Nanobody edits against the strand face of Internalin-A

A tyrosine lies in the middle of this site on Internalin-A from Moraxella equi, on a face built largely of strands, with other aromatic rings and a mixture of acidic and basic side chains around it. The binder was a 120-residue nanobody, numbered here sequentially along the chain and not by an antibody scheme. All structures and effects on binding described below were inferred by computation, and none was observed experimentally.

Target sequence: MLFLNENEIQDFSALANLTQLTTLWLCHNQIQDISALANLTQLTKLDLSDNDIQDISILANLKQLTRLYFWKNQIQEISVLVNLINLEDLDLRDNPINPQDIEWLRQQLPNCYIYF

Starting nanobody: QVQLQESGGGSVQAGGSLRLSCVASGSIFNIRLTDWYRQAPGKQRELVAGIYAWGSTFYGDFVKGRFTISRDNAKNTVYLQMDSLKPEDTAVYYCAAFKGLPGGLIAEYWGHGTQVTVSS

Modelled complex:
Amino acid sequence: MLFLNENEIQDFSALANLTQLTTLWLCHNQIQDISALANLTQLTKLDLSDNDIQDISILANLKQLTRLYFWKNQIQEISVLVNLINLEDLDLRDNPINPQDIEWLRQQLPNCYIYF
Amino acid sequence: QVQLQESGGGSVQAGGSLRLSCVASGSIFNIRLTDWYRQAPGKQRELVAGIYAWGSTFYGDFVKGRFTISRDNAKNTVYLQMDSLKPEDTAVYYCAAFKGLPGGLIAEYWGHGTQVTVSS
């Protein structure tokens, strides 16, 4: 478990080798690029709320996620999230997402509670 | 049906403190998220704070460490401790609960609100 909230972080590449992490809290930072998460495949809980993230395509690798928080980011494209079949809770509020794409995602992940 | 009742609002001088309470009753099984929102006259409603059933919390940008959300599960109550209050915090504060339903659906329930007035 690692808490790095409210730290003005833009680049967290130093964390890329902590492959045993199961919980990562990075909310209230200035993150745009999340490619450093690519190898953190044991993550089950990830909070990236209140950052500047647009591209979430790397999340396709993080199939163990059960709780994912993206409140208040710049995300538009969410199709990658269908790969996260273990999601139980997903917070996408305050992102520029088409509501029809949210409805589509609910149909793909019927056991996931999506906050929009 | 979930019923939410806010309390603890009132008038306070700038720099003062208030603690808001949101008591949930009724069919409260599987409430997964409880939020506080506020709305000042002529403004859009804005998120103040939220707490998930598993304990994770989050806050709106304007809070800047002045408010703390917490929960007492034995009383089915979510609290908002508001410190260092400013006239800009004057608003009606609403509690909202998000209950999980079969098939991944979410039902939203809202309280009636409690007035907070901060005088300079």

In the starting model, the binder's Y52 and W54 in CDR2 met that tyrosine, the target's Y69, while its F58 lay against the target's W71 and R93. CDR1 and CDR3 covered the target's Y113 and Y115. The binder's R32, D35 and D61 formed salt bridges with the target's D89, R93 and K72, respectively. Each step edited the template, meaning the best design so far, and was compared with it.

The first step, G100I in CDR3, came out behind in the prediction. The glycine had only grazed the target's Y113, and with isoleucine the nanobody could no longer be placed reliably. A branched side chain may have lacked room there, or the loop may have needed glycine's backbone freedom. The template was unchanged.

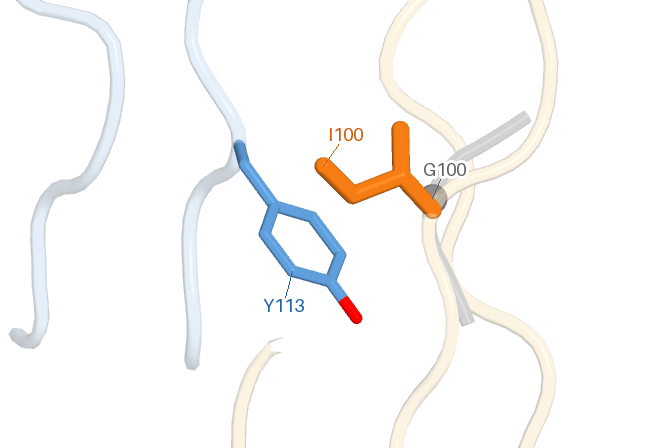
G100I near the target's Y113, with the old side chain in gray, the new one in orange and target residues in blue. Throughout, dashed lines are the polar contacts of just the one model drawn; the discussion ignores those that don't recur across predictions.

G103S, further along CDR3, was predicted to be neutral. The glycine had brushed the target's P110, whereas the serine made no lasting contact, and the neighboring binder residue G104 lost its backbone hydrogen bond to P110. That bond seemed dispensable in this setting, but the edit offered no gain and was not kept.

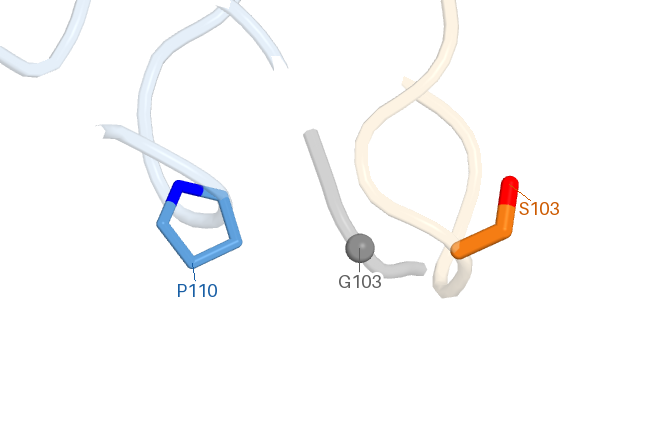
G103S beside the target's P110.

L33F in CDR1 and I106K in CDR3, made together, were expected to reduce affinity. The binder's L33 had rested on the target's Y115, and its I106 on Y113 and Y115. The variant had no dependable binding mode and was dropped. One edit added bulk and the other put a charge into a hydrophobic contact, so either could have been responsible.

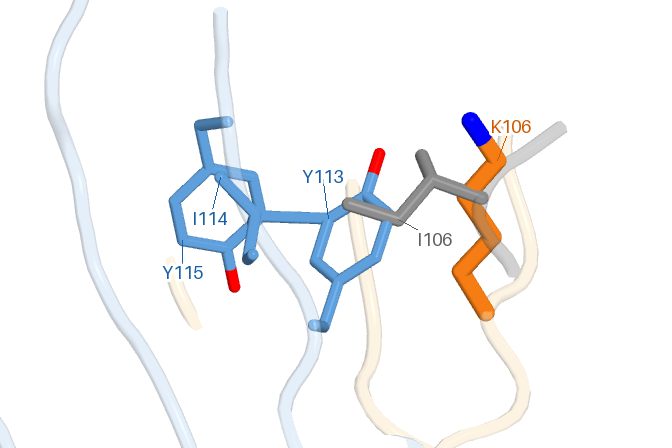
I106K with the target's Y113, I114 and Y115.

With Y52I in CDR2, the modelled interface neither improved nor deteriorated. The tyrosine had lain against the target's Y69 and Y115 and hydrogen-bonded to D91; isoleucine kept only Y69. Nearby, the binder's S56 gained contact with the target's W25 and a hydrogen bond to D47, and the backbone of its Y59 bonded to the target's H28. Meanwhile the binder's W54 and F58 lost their packing with the target's D89 and R93, respectively. Gains and losses apparently cancelled, and the template stood.

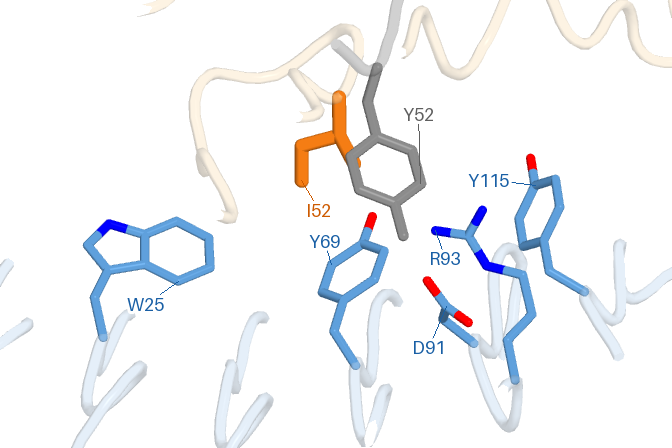
Y52I among the target's W25, Y69, D91, R93 and Y115.

The CDR3 pair L105E and A107G was predicted to be deleterious. The leucine had barely reached the target's Y113 and the alanine had no persistent partner, yet the variant's position on the target became uncertain. The contacts did not explain this, though a change in the loop's shape or flexibility was possible. Neither edit was retained.

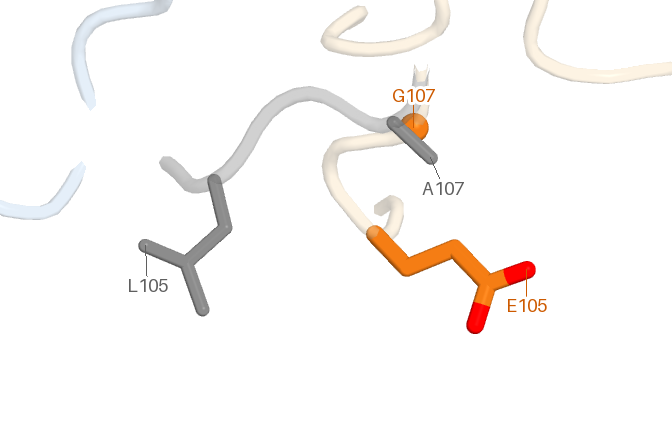
L105E and A107G, laid onto the template's pose, with no target residue close enough to be drawn.

Y52F came out ahead in the prediction and became the template. Phenylalanine preserved the packing against the target's Y69 and Y115 while giving up the hydrogen bond to D91. A partly buried hydroxyl must repay the cost of leaving water, and this one perhaps had not. Isoleucine had also lacked the hydroxyl but had failed to reach Y115, which suggested that the ring's span between the target tyrosines was the useful part.

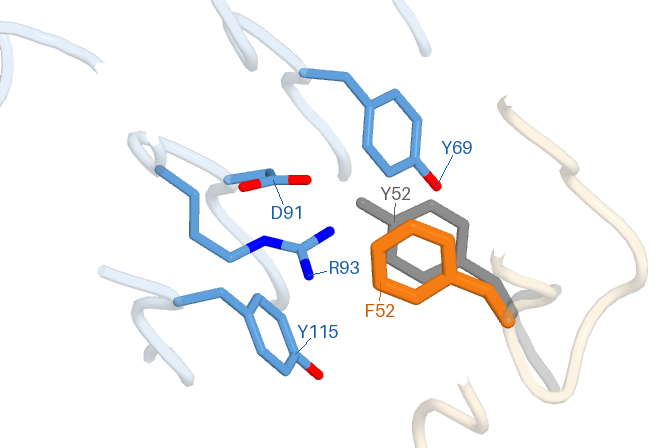
Y52F with the target's Y69, D91, R93 and Y115.

Combining L33P with F52L was expected to reduce affinity sharply. Both original residues had leaned on the target's Y115, with F52 also covering Y69, and no reliable pose emerged without them. Proline could have distorted CDR1, and leucine offered less flat surface than phenylalanine, but their effects could not be separated. The pair was discarded.

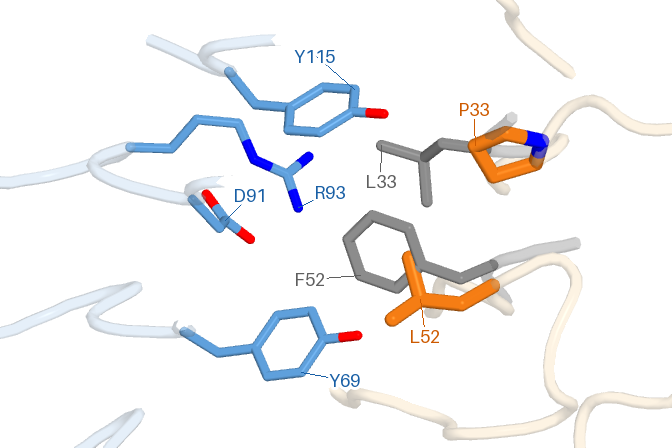
F52L and L33P, laid onto the template's pose, near the target's Y69, D91, R93 and Y115.

F58S in CDR2, together with L105E, came out level in the prediction and was not adopted. Serine still touched the target's W71 but lost the phenylalanine's contact with R93, while glutamate skimmed Y113 much as leucine had. Barring compensation between the edits, neither original side chain was essential. This also cast suspicion on A107G in the earlier pair, although that edit was never tested alone.

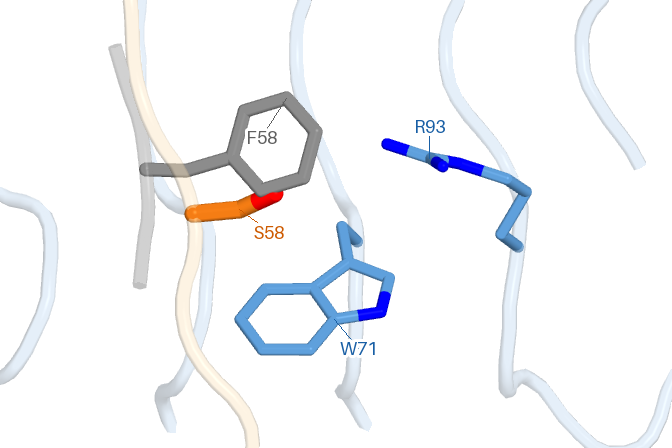
F58S with the target's W71 and R93.

G104F in CDR3 was predicted to be strongly deleterious. The glycine had made a backbone hydrogen bond to the target's P110, and the phenylalanine variant found no convincing placement. Since G103S had lost that bond at no evident cost, the likelier problem was a large ring where the loop ran close to the target, or a backbone conformation suited to glycine. G104 stayed.

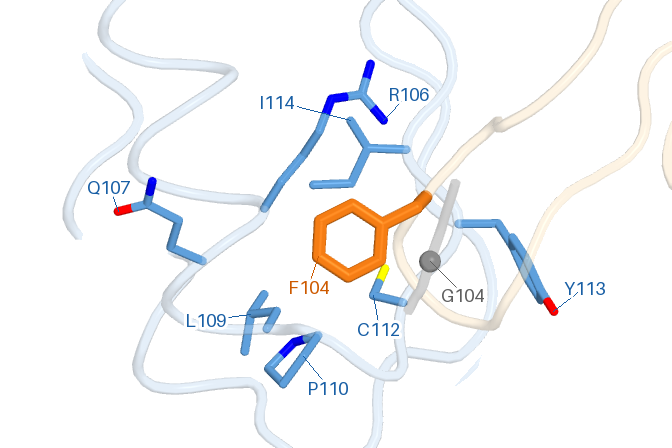
G104F, laid onto the template's pose, beside the target's R106, P110, C112, Y113 and I114.

With G100F and L105M, the modelled interface deteriorated severely. Both positions had been in only marginal contact with the target's Y113, yet the variant could not be positioned with confidence and was set aside. Methionine is a mild replacement for leucine, and G100I had already fared poorly, so bulk at position 100 was the more plausible cause, though this pair could not prove it.

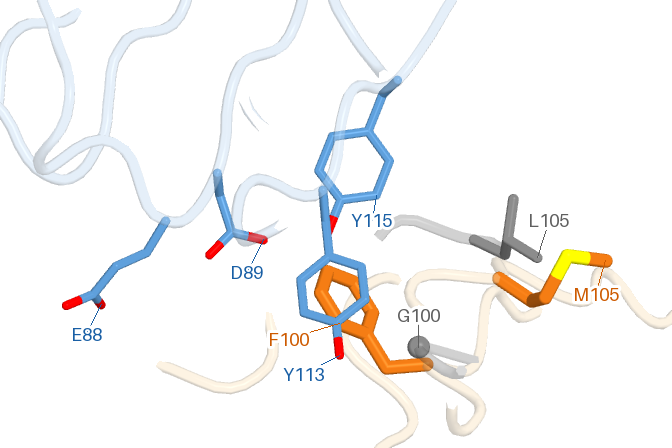
G100F and L105M, laid onto the template's pose, near the target's E88, D89, Y113 and Y115.

The CDR2 edits S56V and Y59A were expected to enhance affinity, and both entered the template. Serine had just touched the target's W25 and Y69, whereas valine settled against both, as suits a small hydrophobic group between aromatic rings. Alanine kept the tyrosine's faint contact with the target's H28 and W71. Elsewhere, the binder's F52 gained packing with the target's D91, and the target's Y113 exchanged its hydrogen bond to the binder's N30 for one to the backbone of the binder's L101. Valine offered the readier explanation, but the credit belonged to the pair.

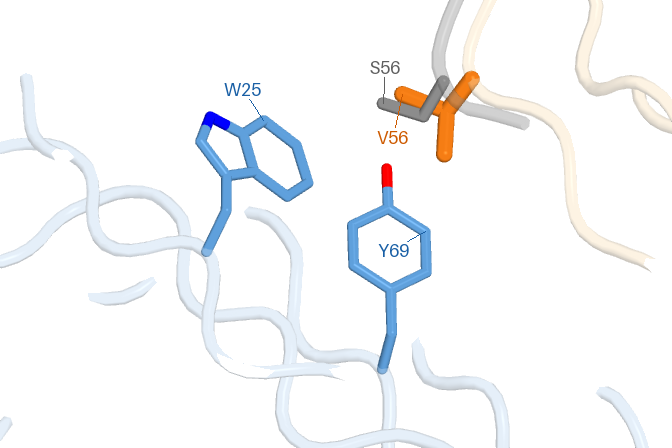
S56V with the target's W25 and Y69.

L33F, now on its own, came out far behind in the prediction and was rejected. Leucine's contact with the target's Y115 gave way to a complex with no well-defined arrangement. An aromatic partner for a tyrosine might sound attractive, but the space apparently could not take a rigid ring. This edit might therefore have sufficed to spoil the earlier pair, leaving the effect of I106K unknown.

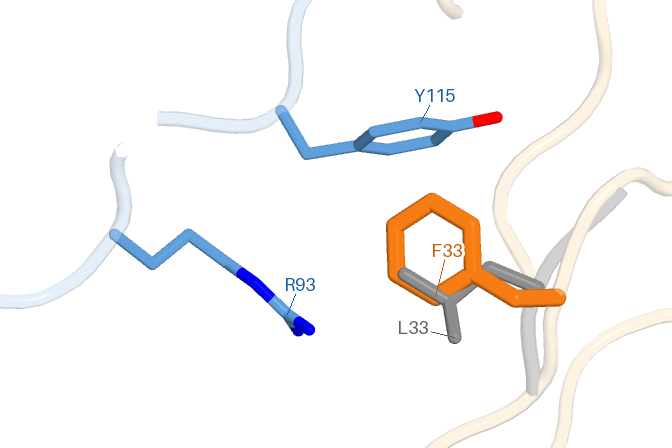
L33F, laid onto the template's pose, near the target's R93 and Y115.

F58H was predicted to be beneficial and was carried forward. Phenylalanine had lain against the target's W71 and R93. Histidine kept W71, gave up R93, and fitted against D47, S49 and Y69, hydrogen-bonding to D47 and S49. The binder's R32 also gained a hydrogen bond to the target's Y115. Imidazole combines a flat ring with polar nitrogens, which probably suited this boundary between aromatic and polar residues. Neither phenylalanine nor the short serine tried earlier had made those bonds.

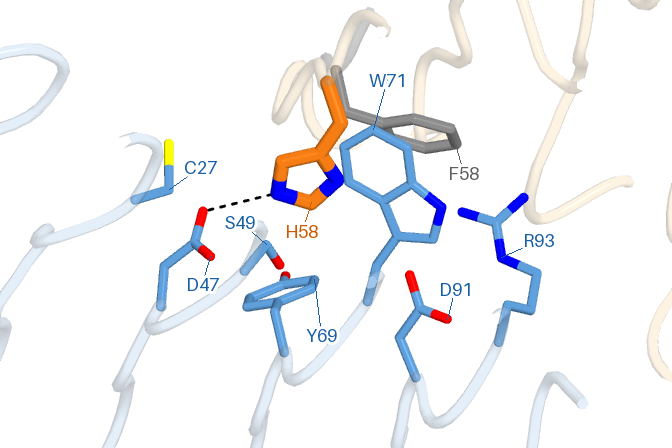
F58H among the target's D47, S49, Y69, W71 and R93.

E108I in CDR3 left the expected affinity essentially unchanged. Neither side chain held a contact with the target, so the added hydrophobic surface had no partner there. The binder's I106 lost its packing with the target's I114, without evident cost. The template kept its glutamate.

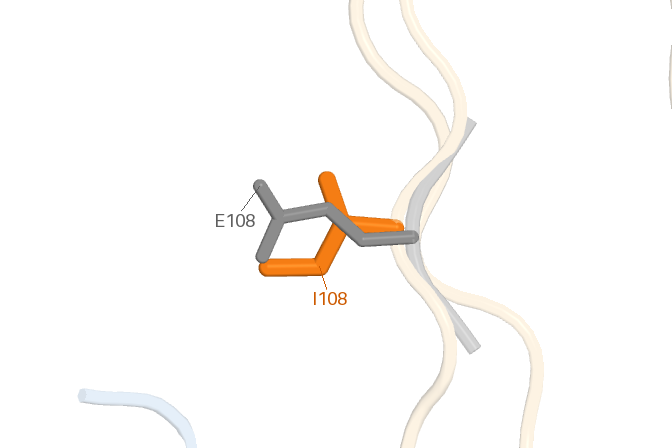
E108I, with no target residue close enough to be drawn.

When F52E and H58K were introduced together, the modelled interface deteriorated markedly, and the pose shifted. Glutamate formed a salt bridge with the target's R67 and both touched and hydrogen-bonded to Y69, but lost the ring's contacts with D91 and Y115. Lysine retained only Y69 from the histidine's partners and came near the like-charged R93. The binder's Y37 gained a hydrogen bond to that arginine, but its R32 lost the bond to the target's Y115, and its W54 lost both the bond to Y69 and the packing with D89. The new polar contacts seemed a poor exchange for the fitted rings, and neither edit was kept.

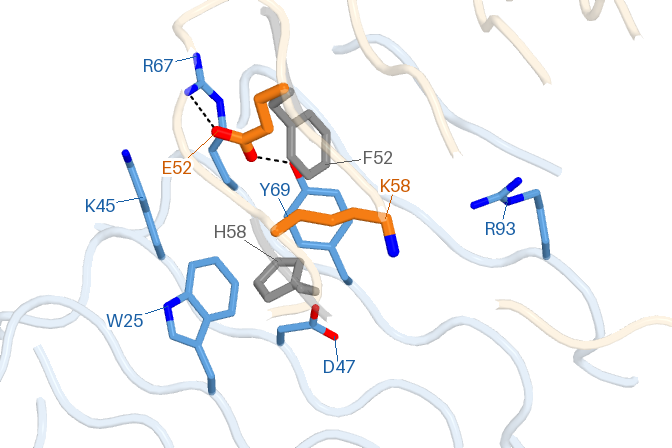
H58K and F52E, with the old binder laid onto the new pose, near the target's D47, R67, Y69 and R93.

L33W with W54Y fell well behind in the prediction, leaving the template as it was. The binder's L33 had contacted the target's Y115, while its W54 had covered R67 and D89 and hydrogen-bonded to Y69. The variant had no trustworthy pose. After L33F, a still larger ring at position 33 was an obvious suspect, so little could be concluded about tyrosine at 54.

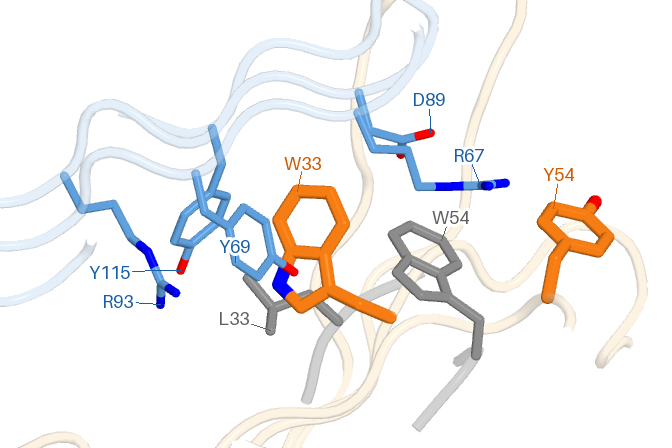
W54Y and L33W with the target's R67, Y69, D89, R93 and Y115.

R32S in CDR1, paired with F52I, was predicted to be highly deleterious and was not taken up. Although close to the target's like-charged R67, the arginine had formed a salt bridge with D89, lain along Y113 and hydrogen-bonded to Y115. The phenylalanine had spanned Y69, D91 and Y115. Without them, the binder's placement was unresolved. Isoleucine at 52 had been tolerated in the starting design, which pointed toward the loss of R32, but the background differed and both edits may have contributed.

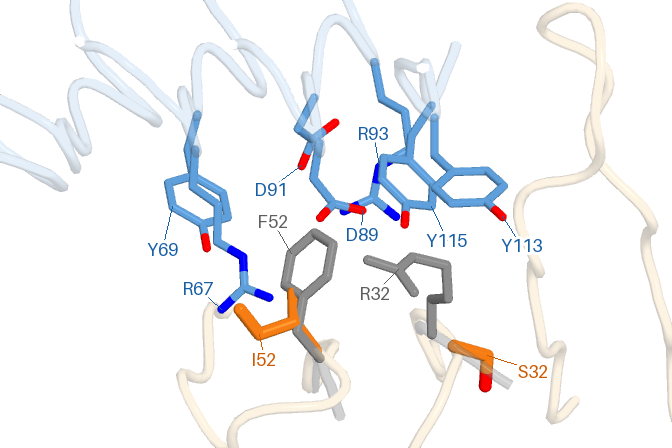
F52I and R32S, laid onto the template's pose, near the target's R67, Y69, D89, D91, Y113 and Y115.

L33R was expected to reduce affinity and was not retained. Arginine preserved leucine's contact with the target's Y115 and also pressed against R93, bringing positive charges together. The binder's R32 lost its hydrogen bond to Y115, its F52 lost packing with D91, and its I106 lost packing with the target's I114. The flexible chain was perhaps easier to accommodate than a ring, but its length and charge appeared to disturb the neighboring contacts.

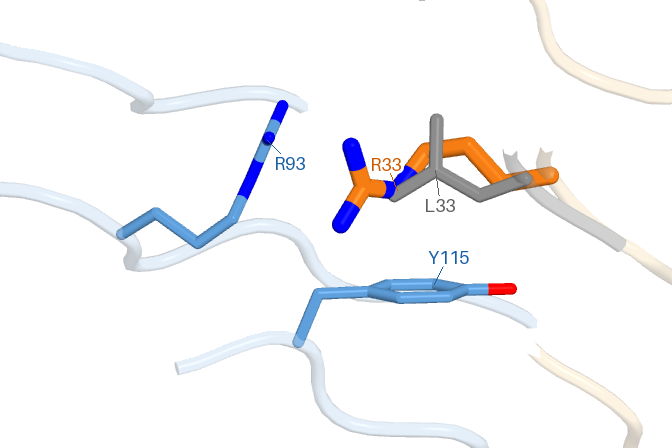
L33R with the target's R93 and Y115.

The best design overall carried Y52F, S56V, F58H and Y59A, all in CDR2. It came out far ahead of the starting nanobody in the prediction, with a confidently modelled interface.

Final nanobody: QVQLQESGGGSVQAGGSLRLSCVASGSIFNIRLTDWYRQAPGKQRELVAGIFAWGVTHAGDFVKGRFTISRDNAKNTVYLQMDSLKPEDTAVYYCAAFKGLPGGLIAEYWGHGTQVTVSS

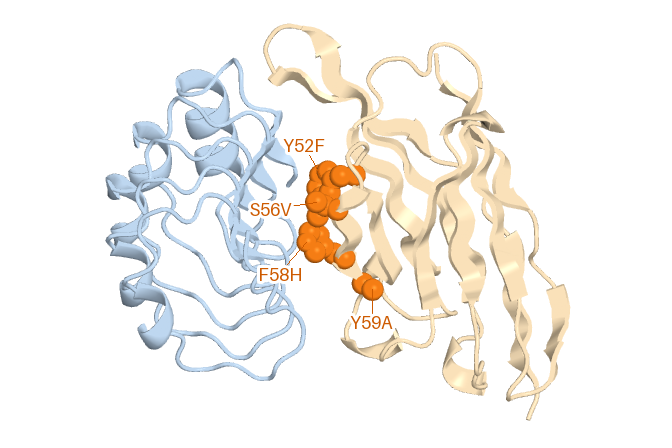
The whole final complex, with the target in pale blue, the binder in pale orange and the side chains that differ from the start as orange spheres.

Taken together, the predictions favored a CDR2 fitted around the target's Y69. That meant phenylalanine at binder position 52, spanning Y69 and Y115, and histidine at 58, lying against W71 and bonding to D47 and S49. Valine at 56, against the target's W25 and Y69, was favored in combination with alanine at 59. Leucine at 33, on the target's Y115, did better than every replacement tried. The binder's R32, W54 and I106 also carried the interface, supplying a long basic chain for the target's D89, a broad ring over R67 and a hydrophobic group for Y113 and Y115, though none was edited alone. Its acidic D35 and D61, never varied, paired with the target's R93 and K72. The predictions argued against rings or a positive charge at binder position 33, against replacing the rings at 52 and 58 together with charged residues, and against bulky side chains in place of the CDR3 glycines at 100 and 104.